Substitutions in a minibinder against the Corynebacterium tail terminator

The target is the tail terminator from Corynebacterium.

Target sequence: MREADPQAQKAFIDLLHRICGGIRVSTRYPRQPKFPHVVVTRVGGATPNRITDAATMSVQVYAETEYEAEQVAGLIRQALRDESWRGMRLSGHRLRGWREYAAPQRFLDPDRENLVRFQYSGQLLISLLTNQ

Starting minibinder: MSKAKKELNEILDKLEELSKDVNEEDFKDLKKLYEKLVKADVEDLKDVEKYQKDFEKFYKKYKKRKAQ

The predicted pose of the binder on its target:
Amino acid sequence: MREADPQAQKAFIDLLHRICGGIRVSTRYPRQPKFPHVVVTRVGGATPNRITDAATMSVQVYAETEYEAEQVAGLIRQALRDESWRGMRLSGHRLRGWREYAAPQRFLDPDRENLVRFQYSGQLLISLLTNQ
Amino acid sequence: MSKAKKELNEILDKLEELSKDVNEEDFKDLKKLYEKLVKADVEDLKDVEKYQKDFEKFYKKYKKRKAQ
């Protein structure tokens, strides 16, 4: 497993598209954003056992109103916590679960006065395939 | 989630936990079974019964080694 594994970020985006259809999601804040927009990044992780990656994921929801940002963050939270997707195969990985750290919370963004940001984080548990 | 999928996830959970505390020979067997289950298409309980038997066979072997 390489540090800052891009496979975890891709798998998470694919999962979000499957369980939260219609959201705009990327790994970086876009140069010309359309709102609402979601940025996801792997910010750390652990190897809880020899066959699982526990990728710490940051979910940042940007919108022009607090209502819209909170609604999108809540949609993502509900879908991830539902875990009906648990065991789904995406991009060569079996997605094994989500461990939430805390409910989404509003963050002030001093550089973007007209935007509201909600942050949500947890660990995405991903199976490792070692046929290489 | 169907009952079959829940039972498959339970087997995967057990293998993930056991992977922390197995020697290399047992890990080789564990990994083989895990990869089989990761790739499995499970629709009903008959599909799972086969994998439950595979797990029980692995677990019995593992328990015998650990008791020594």

All structures and binding outcomes here come from computation, and none from measurement.

The first mutant, K31L, leaves predicted affinity about level with the starting design, which serves as the reference. In the binder's second helix, Lys31 lies against target Thr130 and hydrogen-bonds to its backbone. Leucine keeps only the packing, and binder Glu35 also loses its hydrogen bond to Thr130, so these bonds seem to contribute little.

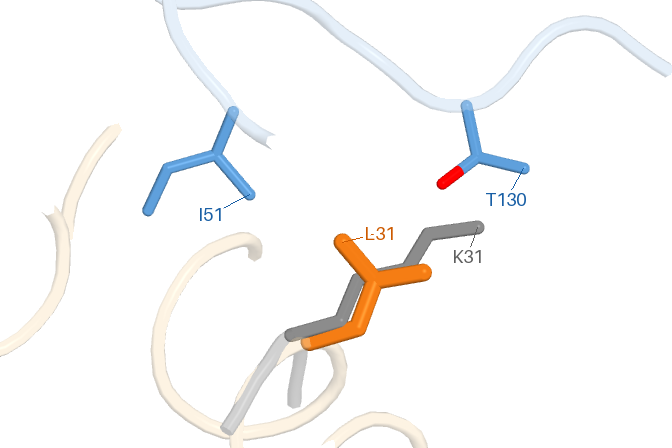
K31L, with the old side chain gray, the new one orange, and target Ile51 and Thr130 blue. Dashes in these pictures mark polar contacts in a single prediction; a bond that most other predictions lack is treated as absent in the text.

N9D+L30M+Y34I is far less likely to bind, by the model. In the reference, binder Asn9 hydrogen-bonds to target Arg86 and Arg96, while binder Leu30 and Tyr34 cover target Ile51. The mutant cannot be placed reliably on the target, and no single substitution can be blamed.

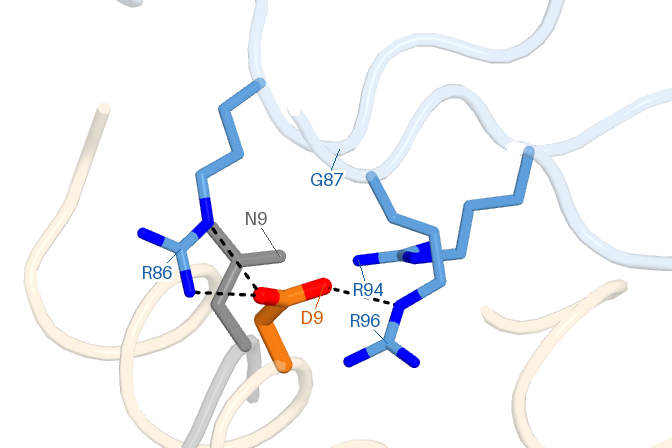
N9D beside target Arg86, Gly87, Arg94 and Arg96.

With N9L alone, predicted affinity decreases. Asn9, in the binder's first helix, hydrogen-bonds to target Arg96 and the backbone of Arg86, whereas leucine only grazes them. Loss of the polar amide is the likely cause, although contacts also shift elsewhere.

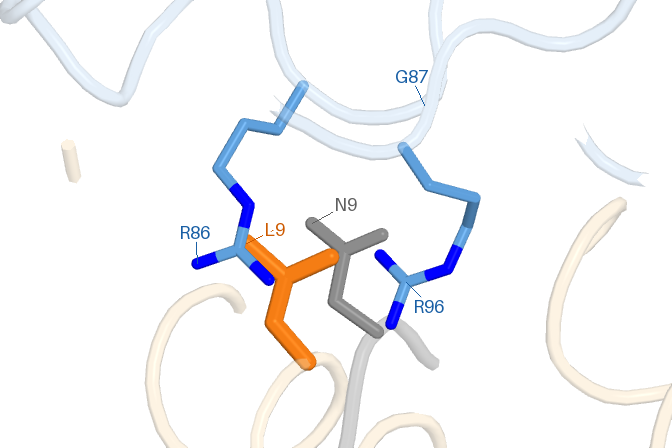
N9L with target Arg86, Gly87 and Arg96.

L15F+E16K+V38Q sharply decreases predicted affinity. In the reference binder, Leu15 brushes target Ile51, Glu16 forms a salt bridge with target Arg96, and Val38 rests on target Ser127 and Leu129. A lysine facing Arg96 could be repelled, but the mutant has no dependable pose and its substitutions cannot be separated.

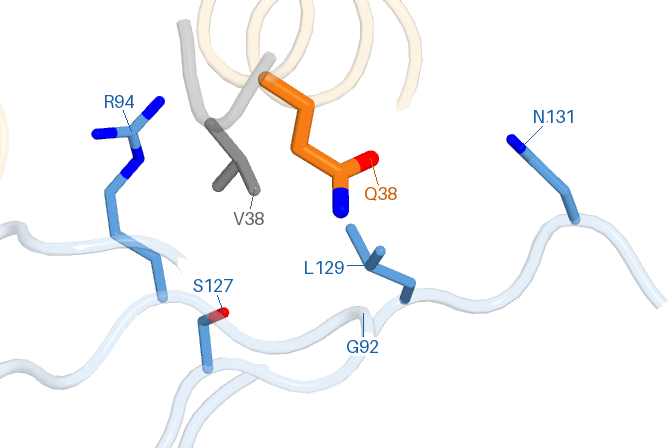
V38Q, overlaid on the earlier design's pose, near target Arg94, Ser127 and Leu129.

Y34W is about as likely to bind as the reference, by the model, and is not kept. Like tyrosine, tryptophan reaches from the second helix to target Ile51 and Ser127, suggesting that either ring can cover this patch. Along the first helix, some contacts form and others disappear.

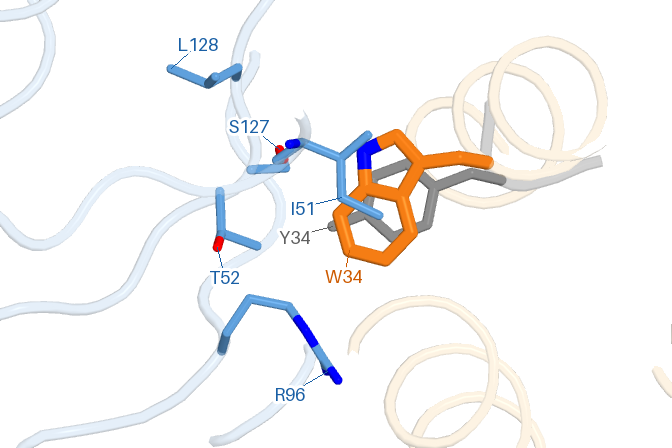
Y34W among target Ile51, Thr52, Arg96 and Ser127.

For D13E+L30M+Y34W, predicted affinity decreases steeply, and no trustworthy pose emerges. Binder Asp13 forms salt bridges with target Arg86 and Arg96 in the reference, and binder Leu30 touches target Ile51. Since Y34W is tolerated alone, suspicion falls on the longer acid, the more flexible methionine, or the combination.

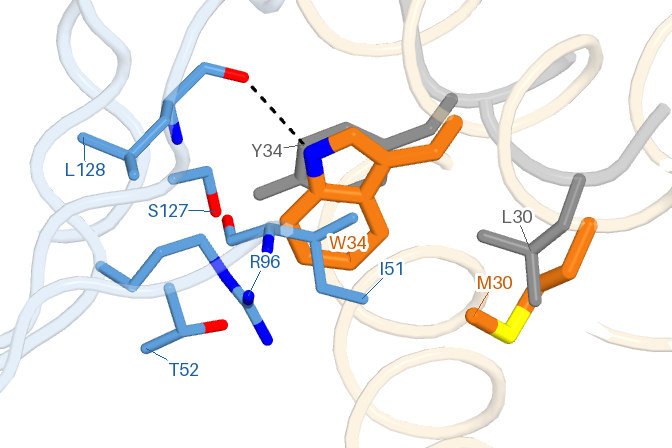
Y34W and L30M near target Ile51, Thr52 and Ser127.

The mutant L15I+K20E+Y34F is less likely to bind, by the model. It alters a marginal contact with target Ile51, reverses the charge beside target Asn49, and removes the hydroxyl from the ring lying on target Ile51 and Ser127. Its placement is too uncertain for contacts to explain the decrease.

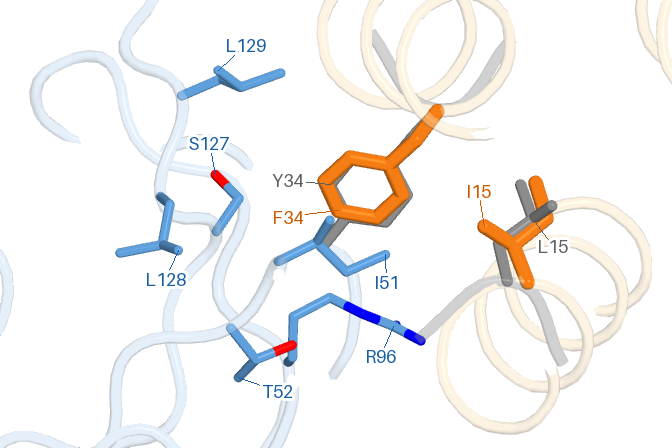
Y34F and L15I with target Ile51, Arg96 and Ser127.

E16A decreases predicted affinity. Alanine still touches target Ile51 from the first helix, but the salt bridge to target Arg96 is gone, as are the hydrogen bonds from binder Asn9 to that arginine. The glutamate may both pair with Arg96 and hold it in place for other partners.

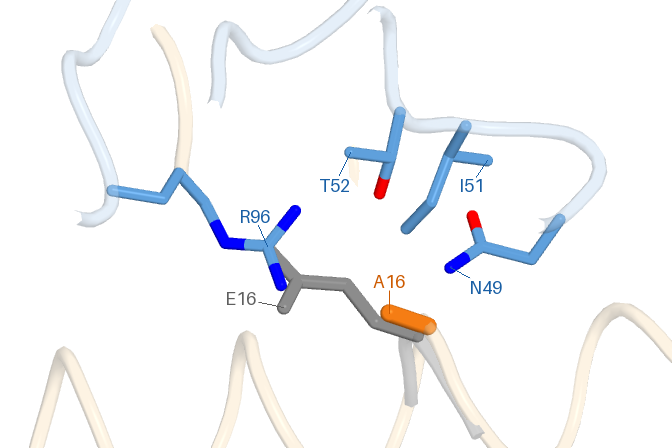
E16A beside target Asn49, Ile51, Thr52 and Arg96.

With L12M, predicted affinity increases, and this mutant becomes the reference. Leu12 in the binder's first helix lies against target Arg96; methionine keeps that contact and extends to target Arg94. Its longer, unbranched side chain probably fits better along the arginines' aliphatic stems.

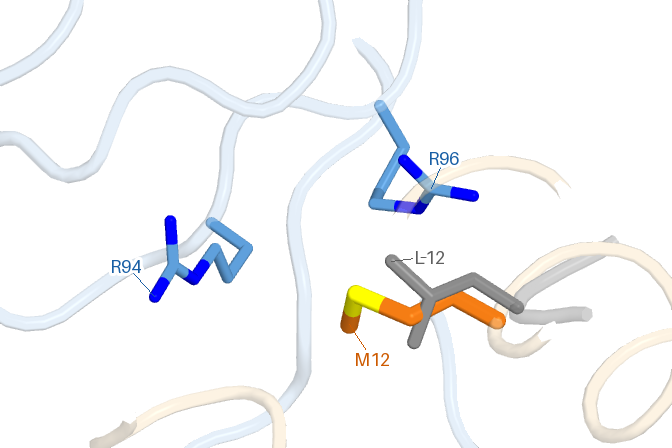
L12M with target Arg94 and Arg96.

M1L+E16Q+F27V is much less likely to bind than the new reference, by the model. Before substitution, binder Met1 sits on target Ser84 and Arg86, binder Glu16 pairs with target Arg96, and binder Phe27 covers target Arg50 and Ile51. Losing the charge or the ring could each matter, but there is no reliable pose to examine.

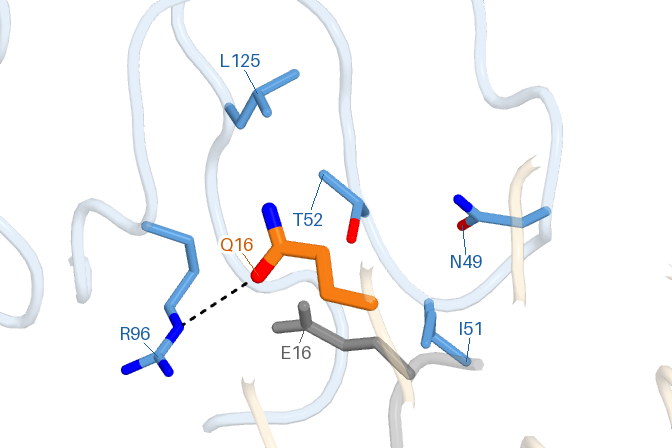
E16Q among target Asn49, Ile51, Thr52 and Arg96.

Predicted affinity decreases with E16N. Asparagine hydrogen-bonds to target Thr52 but gives up the Ile51 packing and the Arg96 salt bridge, while binder Ser19 and Lys20 lose contacts with target Arg50 and Asn49. Together with E16A, this suggests that the position needs glutamate's charge and perhaps its reach.

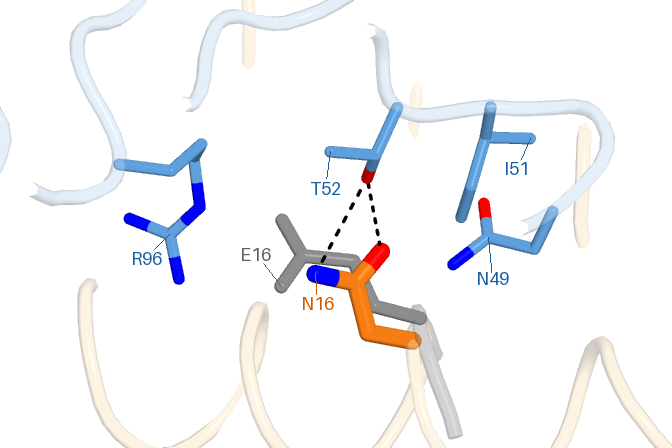
E16N near target Asn49, Ile51, Thr52 and Arg96.

K5R makes the design more likely to bind, by the model, and joins L12M in the reference. Lys5, early in the binder's first helix, has no persistent target contact. Arginine hydrogen-bonds to the backbone of target Ser84 and Arg86 and rests against Gly87. Its broad guanidinium group appears well suited to this loop's backbone carbonyls.

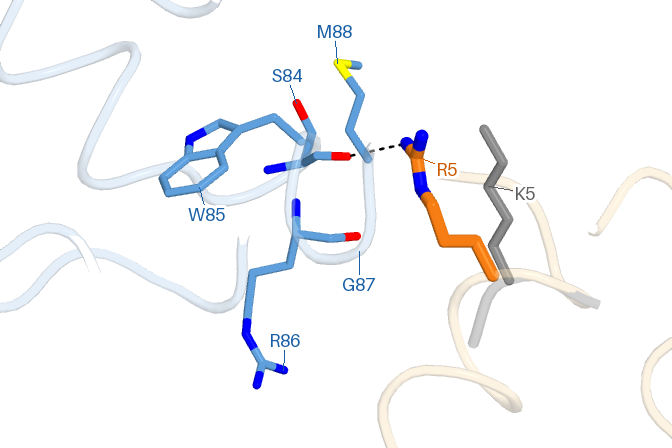
K5R beside the target stretch from Ser84 to Met88.

K39N leaves predicted affinity essentially unchanged, so the reference stays. At the end of the binder's second helix, Lys39 only skims target Arg89, Arg94 and Asn131. Asparagine gains a hydrogen bond to Arg89, and binder Val38 meets target Ser127, without evident benefit.

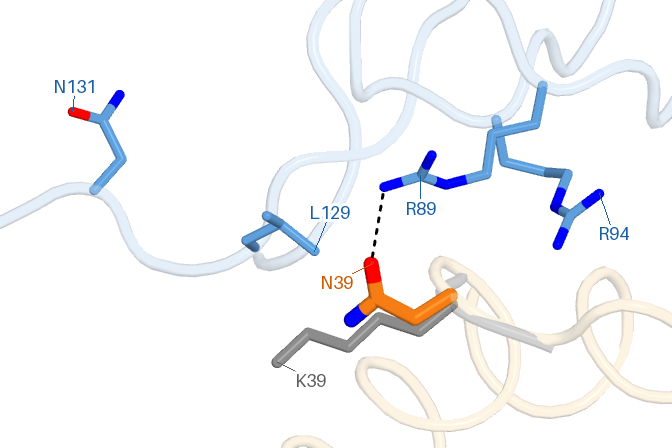
K39N with target Arg89, Arg94, Leu129 and Asn131.

By the model, F27Y is about as likely to bind as the reference, and it is set aside. Either ring on the second helix covers target Arg50 and Ile51. The added hydroxyl finds no target partner, and binder Ser19 loses its hydrogen bond to the Arg50 backbone.

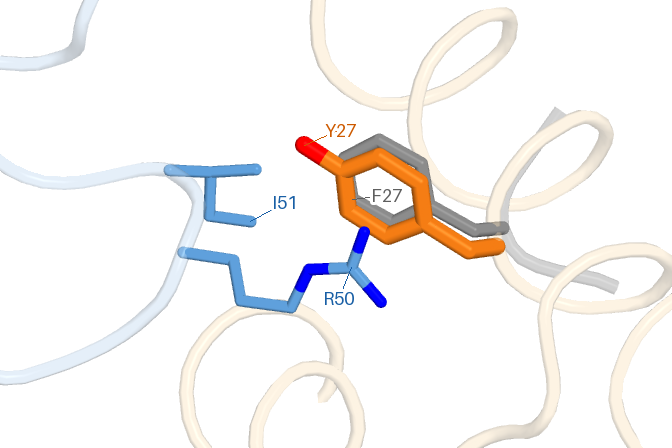
F27Y beside target Arg50 and Ile51.

V22A+E35K+K39N increases predicted affinity, and all three substitutions enter the reference. In the loop between the binder's first two helices, Val22 hardly reaches target Arg50, whereas Ala22 hydrogen-bonds to it through its own backbone. Binder position 35 moves from target Leu129 to Asn131, binder Asn39 makes only glancing contacts, and binder Val38 gains packing against target Ser127. K39N alone is neutral, so the gain probably involves the other substitutions, though neither is isolated.

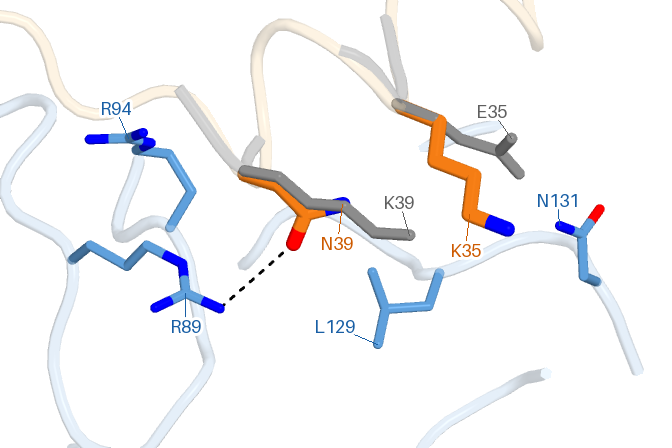
K39N and E35K near target Arg89, Arg94, Leu129 and Asn131.

A22G is less likely to bind, by the model, and is not carried forward. The binder loop loses its backbone hydrogen bond to target Arg50. Glycine has the atoms to make that bond, so its flexibility may be the cause; alanine may favor a suitable loop shape more than either glycine or valine does.

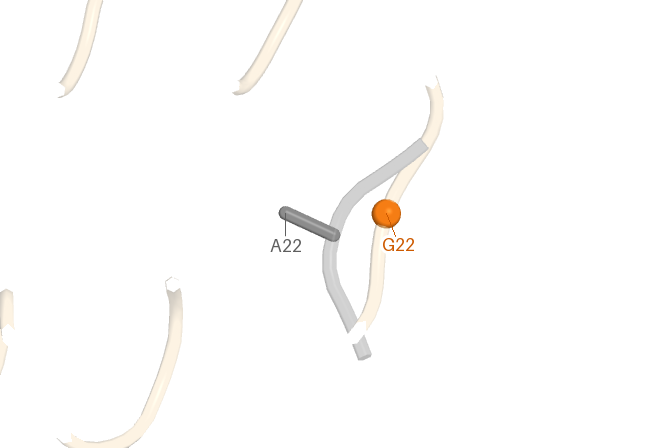
A22G, with no target residue near enough to be drawn.

The best design overall is K5R+L12M+V22A+E35K+K39N. Its interface is confidently modelled, and its predicted affinity is far above that of the start.

Final sequence: MSKARKELNEIMDKLEELSKDANEEDFKDLKKLYKKLVNADVEDLKDVEKYQKDFEKFYKKYKKRKAQ

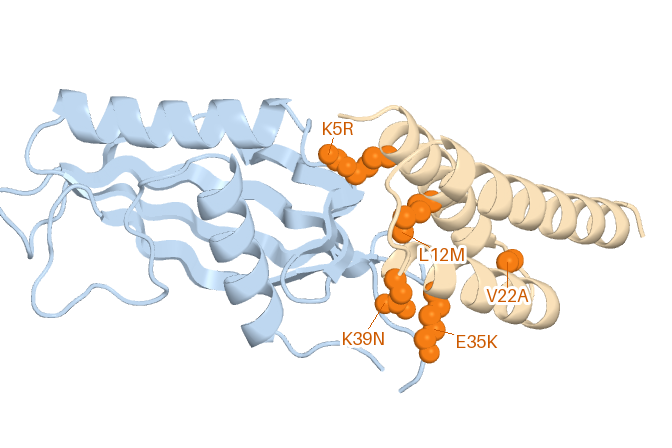
The final complex, with the target pale blue, the binder pale orange, and side chains that differ from the start as orange spheres.

The predictions favor a binder whose first helix complements the target's arginines. That means Glu16 and Asp13 for salt bridges to target Arg96, with Asp13 also reaching target Arg86; Asn9 for hydrogen bonds to both; Met12 along target Arg94 and Arg96; and Arg5 against the backbone of target Ser84 and Arg86. The case for Asp13 rests mainly on its contacts, since it is never changed alone.

Around target Arg50 and Ile51, the favored design has aromatic rings at binder positions 27 and 34, with some latitude in ring type, plus leucine at 30 and alanine at 22. Binder Glu24 pairs with target Arg50, and the binder backbone at 37, 38 and 40 holds target Arg94, though neither feature is tested in isolation. Binder positions 31 and 39 appear tolerant. The predictions argue against removing the acid at 16, putting leucine at 9, or placing glycine at 22.